Shaping a minibinder against a bacterial VOC domain-containing protein

Target sequence: MAELKHLNITVKDTAATAEMLCDLFGWKIRWEGASIFDGHSVHVGSPTTYLALYSPPTDTDTAAESYHRRAGLNHVGITVDDLDATEAKVKGHGYVPNSHQNYEPGRRFYFDDENGIEFEVVSYS

Starting binder: SRNIEDMSIEELEIAIEDMEDVITDWAFALGKRIRSGKATESEISNFAKLLAEYAEAKAVLAAKKSQ

Modelled complex:
């Protein structure tokens, strides 16, 4: 059975984004270090699935609007056990939760990070 | 970055898995850049550091598994 192993995503600051993901989702750093094209990489996630965060040595543009662009990343969906606790942490990082849905299946909200990545946070508990 | 000697067996296995993938991709890309004259000294040096980190992680893992 083929499984999604990782996504590789360009971010402004690999350490900052990884720290946020570890705090919000209980993820761990799998590996970090210098990377191709004089960039930096952090692999952050679970023992089996992760985000490969990459930053080049030069400044980067914020993500373009994605819903009308082929290969656009519209959101990253993540299941959590305690949605309210996660939302409090999201607010603590200065992000603005939105689009709350409290009907089956599950409860969820969305937020955008400083890179323009939209996260869909869902609990089925 | 984390101190390799302090990592658990599970943490080392995960880091080694990821380093093997990174080394494979980077070696191929760096070879092309060397042939075209685009490789920088820092790119080559950083690849050597990655290889050294990998070798250390493998040695520490083997030592921990033998305890």
């Amino acid at each position: 059975m083929a499984e999604l192993k990782h996504l590789n995503i360009t971010v402004k600051d690999t350490a900052a984004t990884a720290e946020m993901l570890c705090d919000l989702f209980g993820w761990k750093i799998r590996w970090e270090g210098a990377s191709i094209f004089d960039g930096h990489s952090v692999h952050v996630g679970s023992p089996t699935t992760y985000l490969a965060l990459y930053s080049p040595p030069t400044d980067t543009d914020t993500a373009a609007e994605s819903y009308h662009r082929r290969a656009g990343l519209n959101h990253v969906g993540i299941t959590v056990d305690d949605l309210d606790a996660t939302e409090a942490k999201v607010k603590g990082h200065g992000y603005v939760p939105n689009s709350h849905q409290n009907y089956e299946p599950g409860r969820r909200f969305y937020f955008d990070d400083e890179n323009g990545i939209e996260f869909e946070v869902v609990s089925y508990s | 970055s984390r101190n390799i000697e302090d990592m658990s067996i599970e943490e080392l296995e995960i880091a080694i898995e990821d380093m093997e993938d990174v080394i494979t991709d980077w070696a191929f890309a760096l070879g092309k850049r060397i042939r075209s004259g685009k490789a920088t000294e820092s790119e080559i040096s950083n690849f050597a550091k990655l290889l050294a980190e990998y070798a250390e992680a493998k040695a520490v893992l083997a030592a921990k598994k033998s305890q």

Every structure and change in binding described here comes from computation, not measurement.

1. What do A15W and W26M, both in the binder's first helix, do together? Result: The variant scores level with the start, which remains the current lead. Ala15 only grazes target Arg30, whereas Trp15 lies against Arg30, Trp31 and Glu32. Met26 keeps Trp26's contacts with target Ser35 and Ile36 but loses Ala34, and binder Leu50 leaves target Trp31. Gains and losses may cancel.

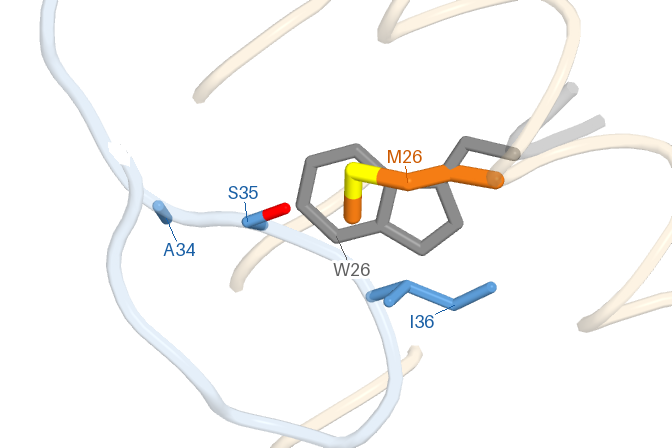
W26M beside target Ala34, Ser35 and Ile36, with the old side chain gray, the new one orange and target residues blue. Throughout, dashed lines are the polar contacts of just the one model drawn; only those that persist from model to model count as bonds in the text.

2. How does D18Y in helix 1 fare with S42H in helix 2? Result: The pair is computed to be strongly unfavorable, and no reliable pose emerges. Asp18 forms a salt bridge with target Arg30, hydrogen-bonds to His43 and touches Tyr50, while Ser42 hydrogen-bonds to target Asp38. Either larger ring could crowd out these polar contacts.

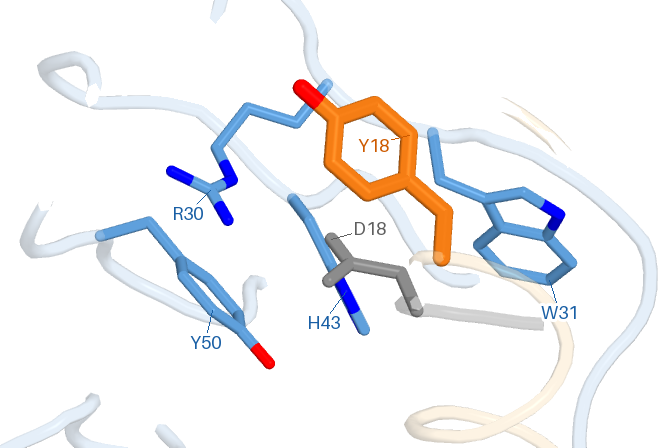
D18Y with target Arg30, Trp31, His43 and Tyr50.

3. What if E17D shortens an acid in helix 1? Result: Predicted affinity hardly moves, so the swap is not kept. Glu17 only brushes target Lys5 and Arg30, and Asp17 makes no lasting contact, so there seems little to lose here.

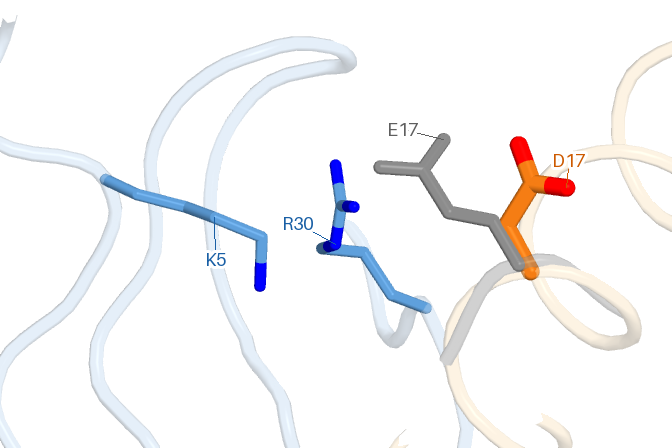
E17D near target Lys5 and Arg30.

4. What follows from enlarging two helix 1 residues with A15V and V22Y? Result: The swaps are predicted to destabilize the complex severely, leaving its arrangement uncertain. Val22 rests on target Trp31, where tyrosine may be too bulky. Position 15 has already accepted tryptophan, which casts suspicion on V22Y, though neither swap is isolated.

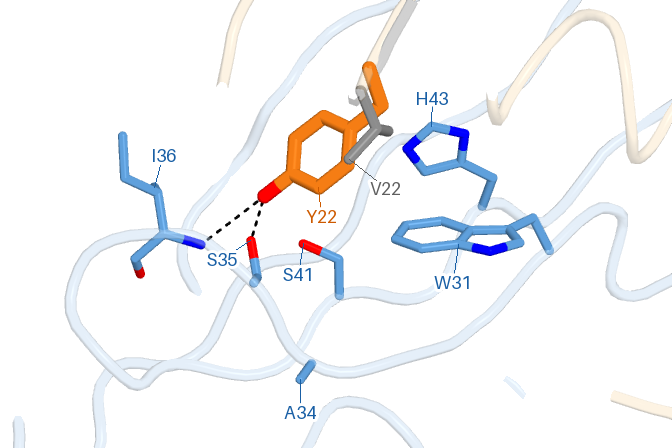
V22Y among target Trp31, Ala34, Ser35, Ile36, Ser41 and His43.

5. Where do D18Q and the loop swap T40R take the design? Result: It scores far below the current lead and has no dependable pose. Glutamine removes the charge that pairs Asp18 with target Arg30 and lengthens the side chain. Arginine replaces Thr40, a hydrogen-bond partner of target Asp38. Either change could be responsible.

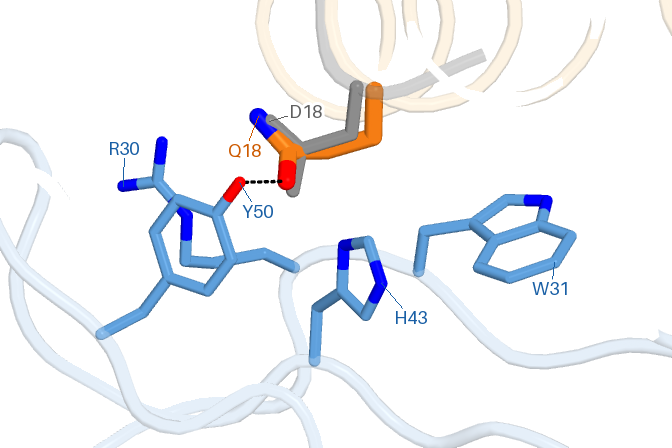
D18Q with target Arg30, Trp31, His43 and Tyr50.

6. How does helix 2 respond to N46Y? Result: This swap is expected to reduce affinity. Asn46 sits against target Ala34, and with tyrosine the binder cannot be placed with confidence. The ring may need more room than this spot offers.

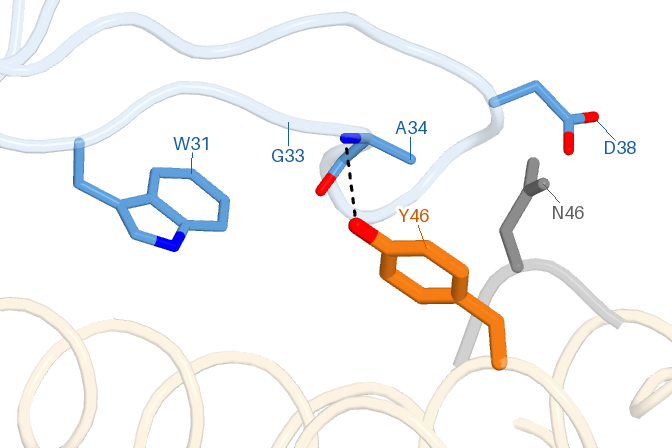
N46Y near target Trp31, Gly33, Ala34 and Asp38.

7. What happens when D18H and D21Q replace two acids in helix 1? Result: The combination is computed to be highly unfavorable, with no trustworthy pose. It removes the charges behind the salt bridges from Asp18 to target Arg30 and from Asp21 to target Lys5. Lost charge, histidine's bulk or both may matter.

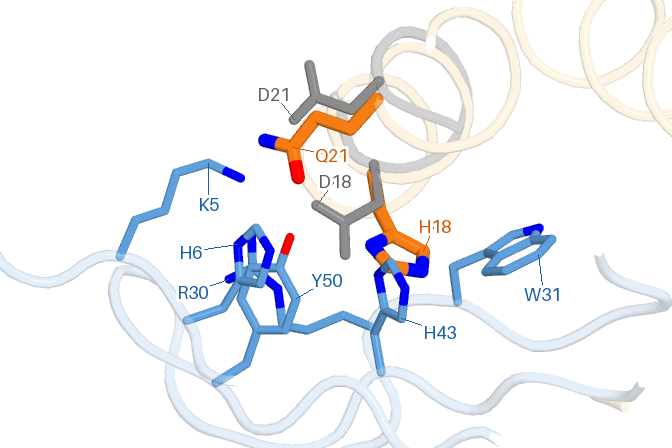
D18H and D21Q laid onto the earlier design's pose, with target Lys5, His6, Arg30, Trp31, His43 and Tyr50.

8. Does E53D in helix 2 make a difference? Result: The swap is computed to be neutral and is set aside. Glu53 just skims target Trp31 and Glu32, and the shorter aspartate holds no steady contact, apparently at little cost.

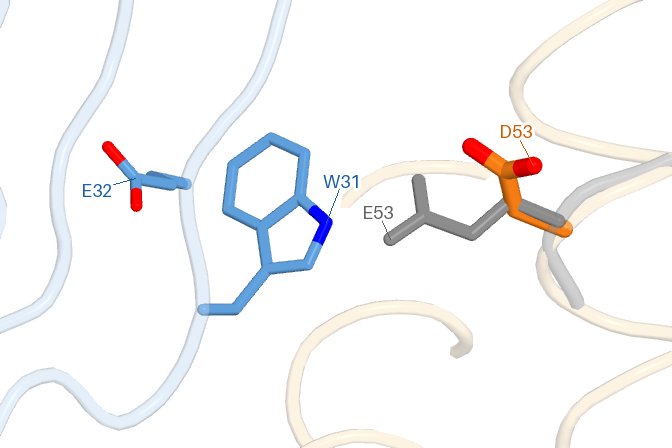
E53D near target Trp31 and Glu32.

9. What comes of D18S and W26F in helix 1? Result: The pair is predicted to stabilize the complex, and the variant becomes the current lead. Ser18 gives up the salt bridge but hydrogen-bonds to target Arg30 and His43. Phe26 stays on target Ser35 and Ile36, losing Ala34. Elsewhere, binder Glu17 gains a salt bridge to Arg30, Asp21 a hydrogen bond to target Tyr50, and Glu53 one to target Trp31, while binder Arg2 and Glu43 lose hydrogen bonds involving backbone atoms. Smaller side chains may let the helices settle differently, though neither swap can take the credit alone.

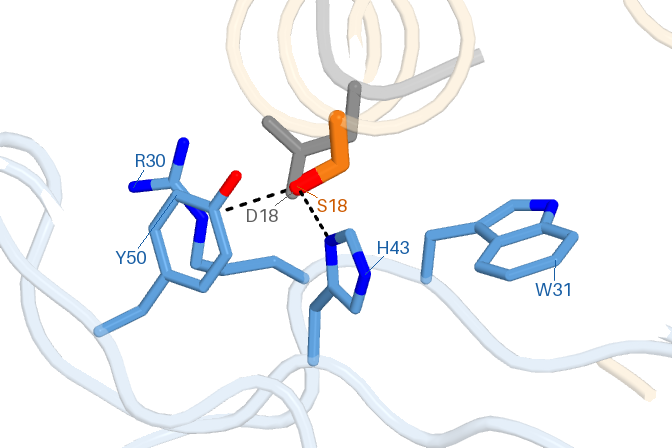
D18S with target Arg30, Trp31, His43 and Tyr50.

10. What does M19F do to helix 1? Result: It scores below the current lead. Both methionine and phenylalanine lie against target Trp31, and binder Ser18 now touches it too, but Glu53 loses its hydrogen bond to that residue. The rigid ring may suit this surface less well than flexible methionine.

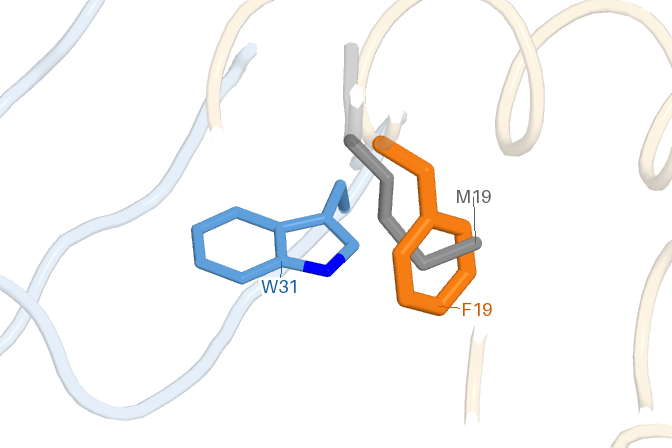
M19F beside target Trp31.

11. Does removing a charge early in helix 1 with E10Q matter? Result: Affinity is expected to stay much the same, and the current lead stands. Glutamate and glutamine each barely reach target Pro47, which offers no charge to pair with.

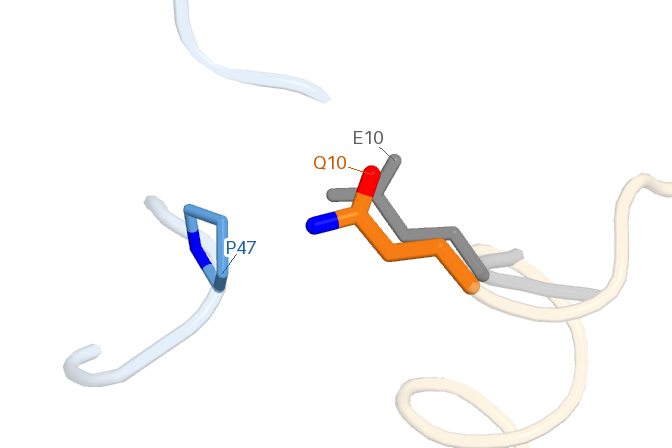
E10Q near target Pro47.

12. What about F28E, which trades a ring for an acid in helix 1? Result: The swap is computed to be favorable and joins the current lead. Neither residue has a steady contact with the target, so the contacts do not explain the gain. A charged side chain might simply suit a position facing water.

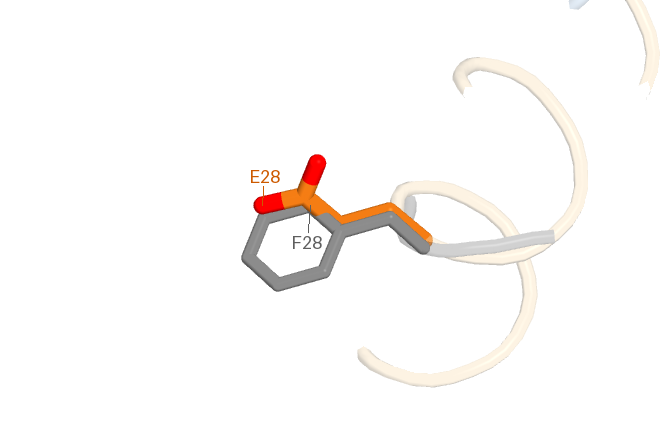
F28E, with no target residue close enough to draw.

13. How does helix 1 take V22P? Result: A steep drop in affinity is predicted, and no convincing pose remains. The swap replaces the valine resting on target Trp31, and proline cannot donate the backbone hydrogen bond a helix needs. Both packing and helix shape probably suffer.

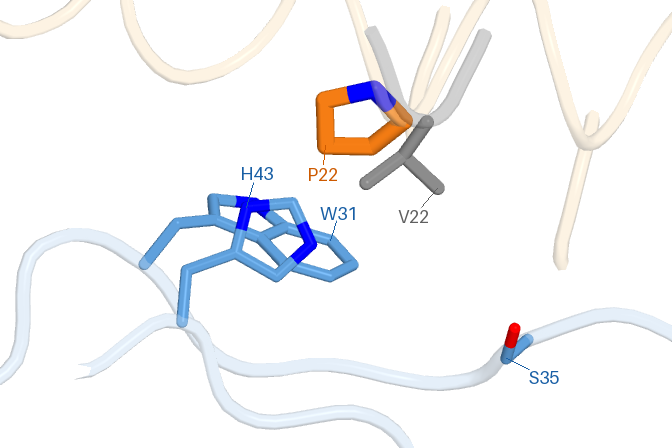
V22P near target Trp31, Ser35 and His43.

14. What is the effect of I14Y with S18R, one helical turn apart? Result: The variant falls far below the current lead in predicted affinity, without a reliable pose. Ile14 nestles against target Arg30 and Pro47, where tyrosine may fit poorly. Arg18 brings length and positive charge next to Arg30. Every larger residue tried at 18 has fared badly, suggesting limited room, although each came with a second swap.

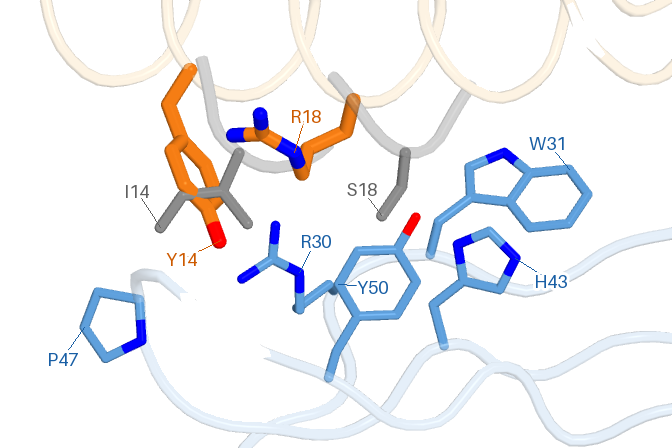
S18R and I14Y with target Arg30, Trp31, His43, Pro47 and Tyr50.

15. What does reversing a charge late in helix 1 with R33E achieve? Result: It scores on a par with the current lead and is not carried forward. Both side chains lean on target Phe37, so the contact probably depends on their carbon stems more than their charged tips.

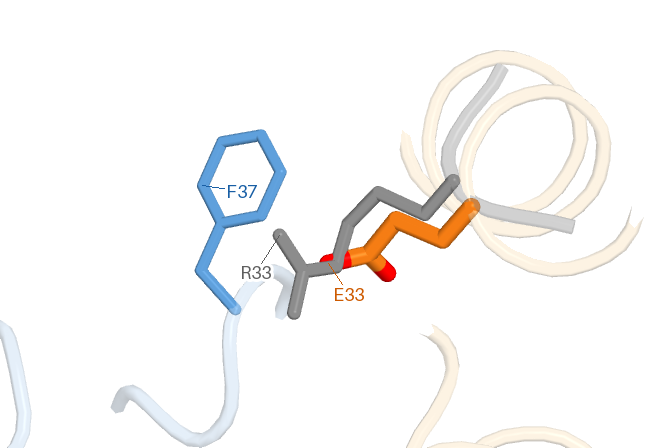
R33E beside target Phe37.

16. What happens when E43D trims an acid in helix 2? Result: The swap is predicted to destabilize the complex. Glu43 lies against target Asp38 despite their like charges, whereas Asp43 only grazes target Ile36 and Phe37. Binder Ala29 also loses contact with Phe37, and Thr40 its hydrogen bond to Asp38. Glutamate's reach seems to help hold this end in place.

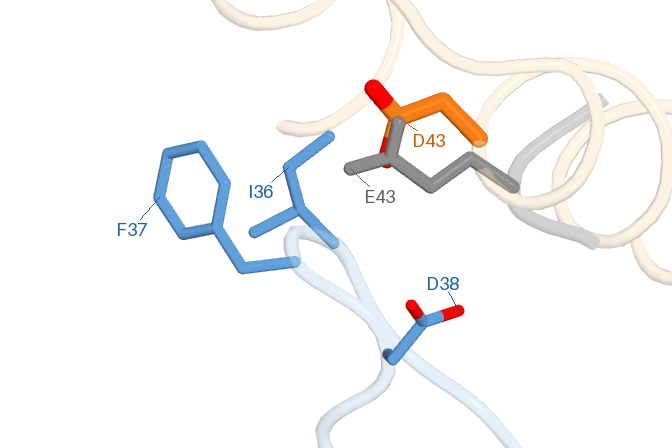
E43D near target Ile36, Phe37 and Asp38.

17. How does R2M in the opening loop combine with E17D in helix 1? Result: Together they are expected to enhance affinity, and both enter the current lead. Arg2 has no steady target contact by now, whereas Met2 settles against target Trp31. Asp17 keeps the salt bridges that Glu17 makes in this background to target Lys5 and Arg30. The new hydrophobic contact is a plausible cause, but E17D was neutral alone only in the starting design, so the credit remains uncertain.

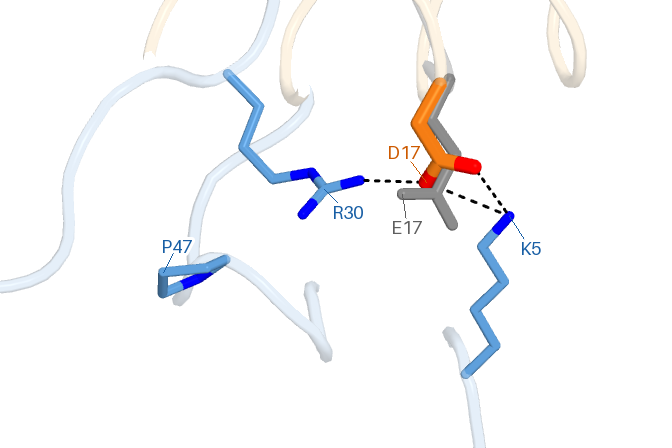
E17D with target Lys5, Arg30 and Pro47.

The best design carries R2M, E17D, D18S, W26F and F28E. It scores far above the start, and its interface is predicted with confidence.

Final binder: SMNIEDMSIEELEIAIDSMEDVITDFAEALGKRIRSGKATESEISNFAKLLAEYAEAKAVLAAKKSQ

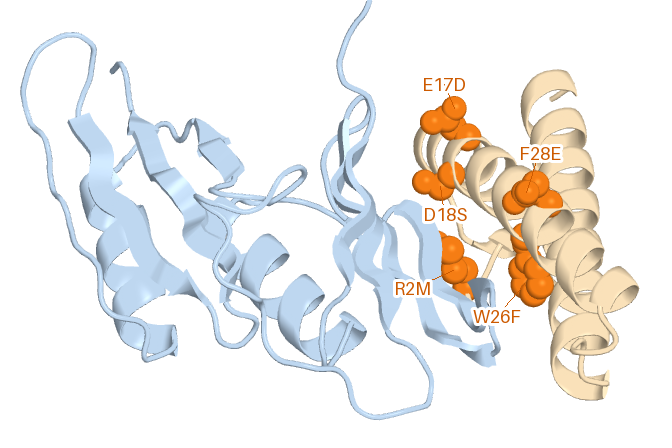
The whole final complex, with the target pale blue, the binder pale orange and side chains that differ from the start as orange spheres.

What does this target want from a binder? The predictions favor surrounding target Trp31 with aliphatic side chains, here binder Met2, Met19, Val22 and Leu50, plus a hydrogen bond from Glu53. Beside that patch, they favor acids at binder positions 17 and 21 for target Lys5 and Arg30, a small polar residue at 18 for Arg30 and His43, and Ile14 against Arg30 and Pro47.

Along the target's stretch from Ala34 to Asp38, the favored design sets Asn46 on Ala34, Phe26 and Ala29 on Ile36, and Arg33 and Glu43 on Phe37, with Ser42 hydrogen-bonding to Asp38. Away from the interface, glutamate is preferred to phenylalanine at 28, while charge seems to matter little at 10 and 33.

The predictions argue against phenylalanine at 19, proline at 22, tyrosine at 46 and a shorter acid at 43. On the less certain evidence of paired swaps, they also discourage large residues at 18 and tyrosine at 14 or 22.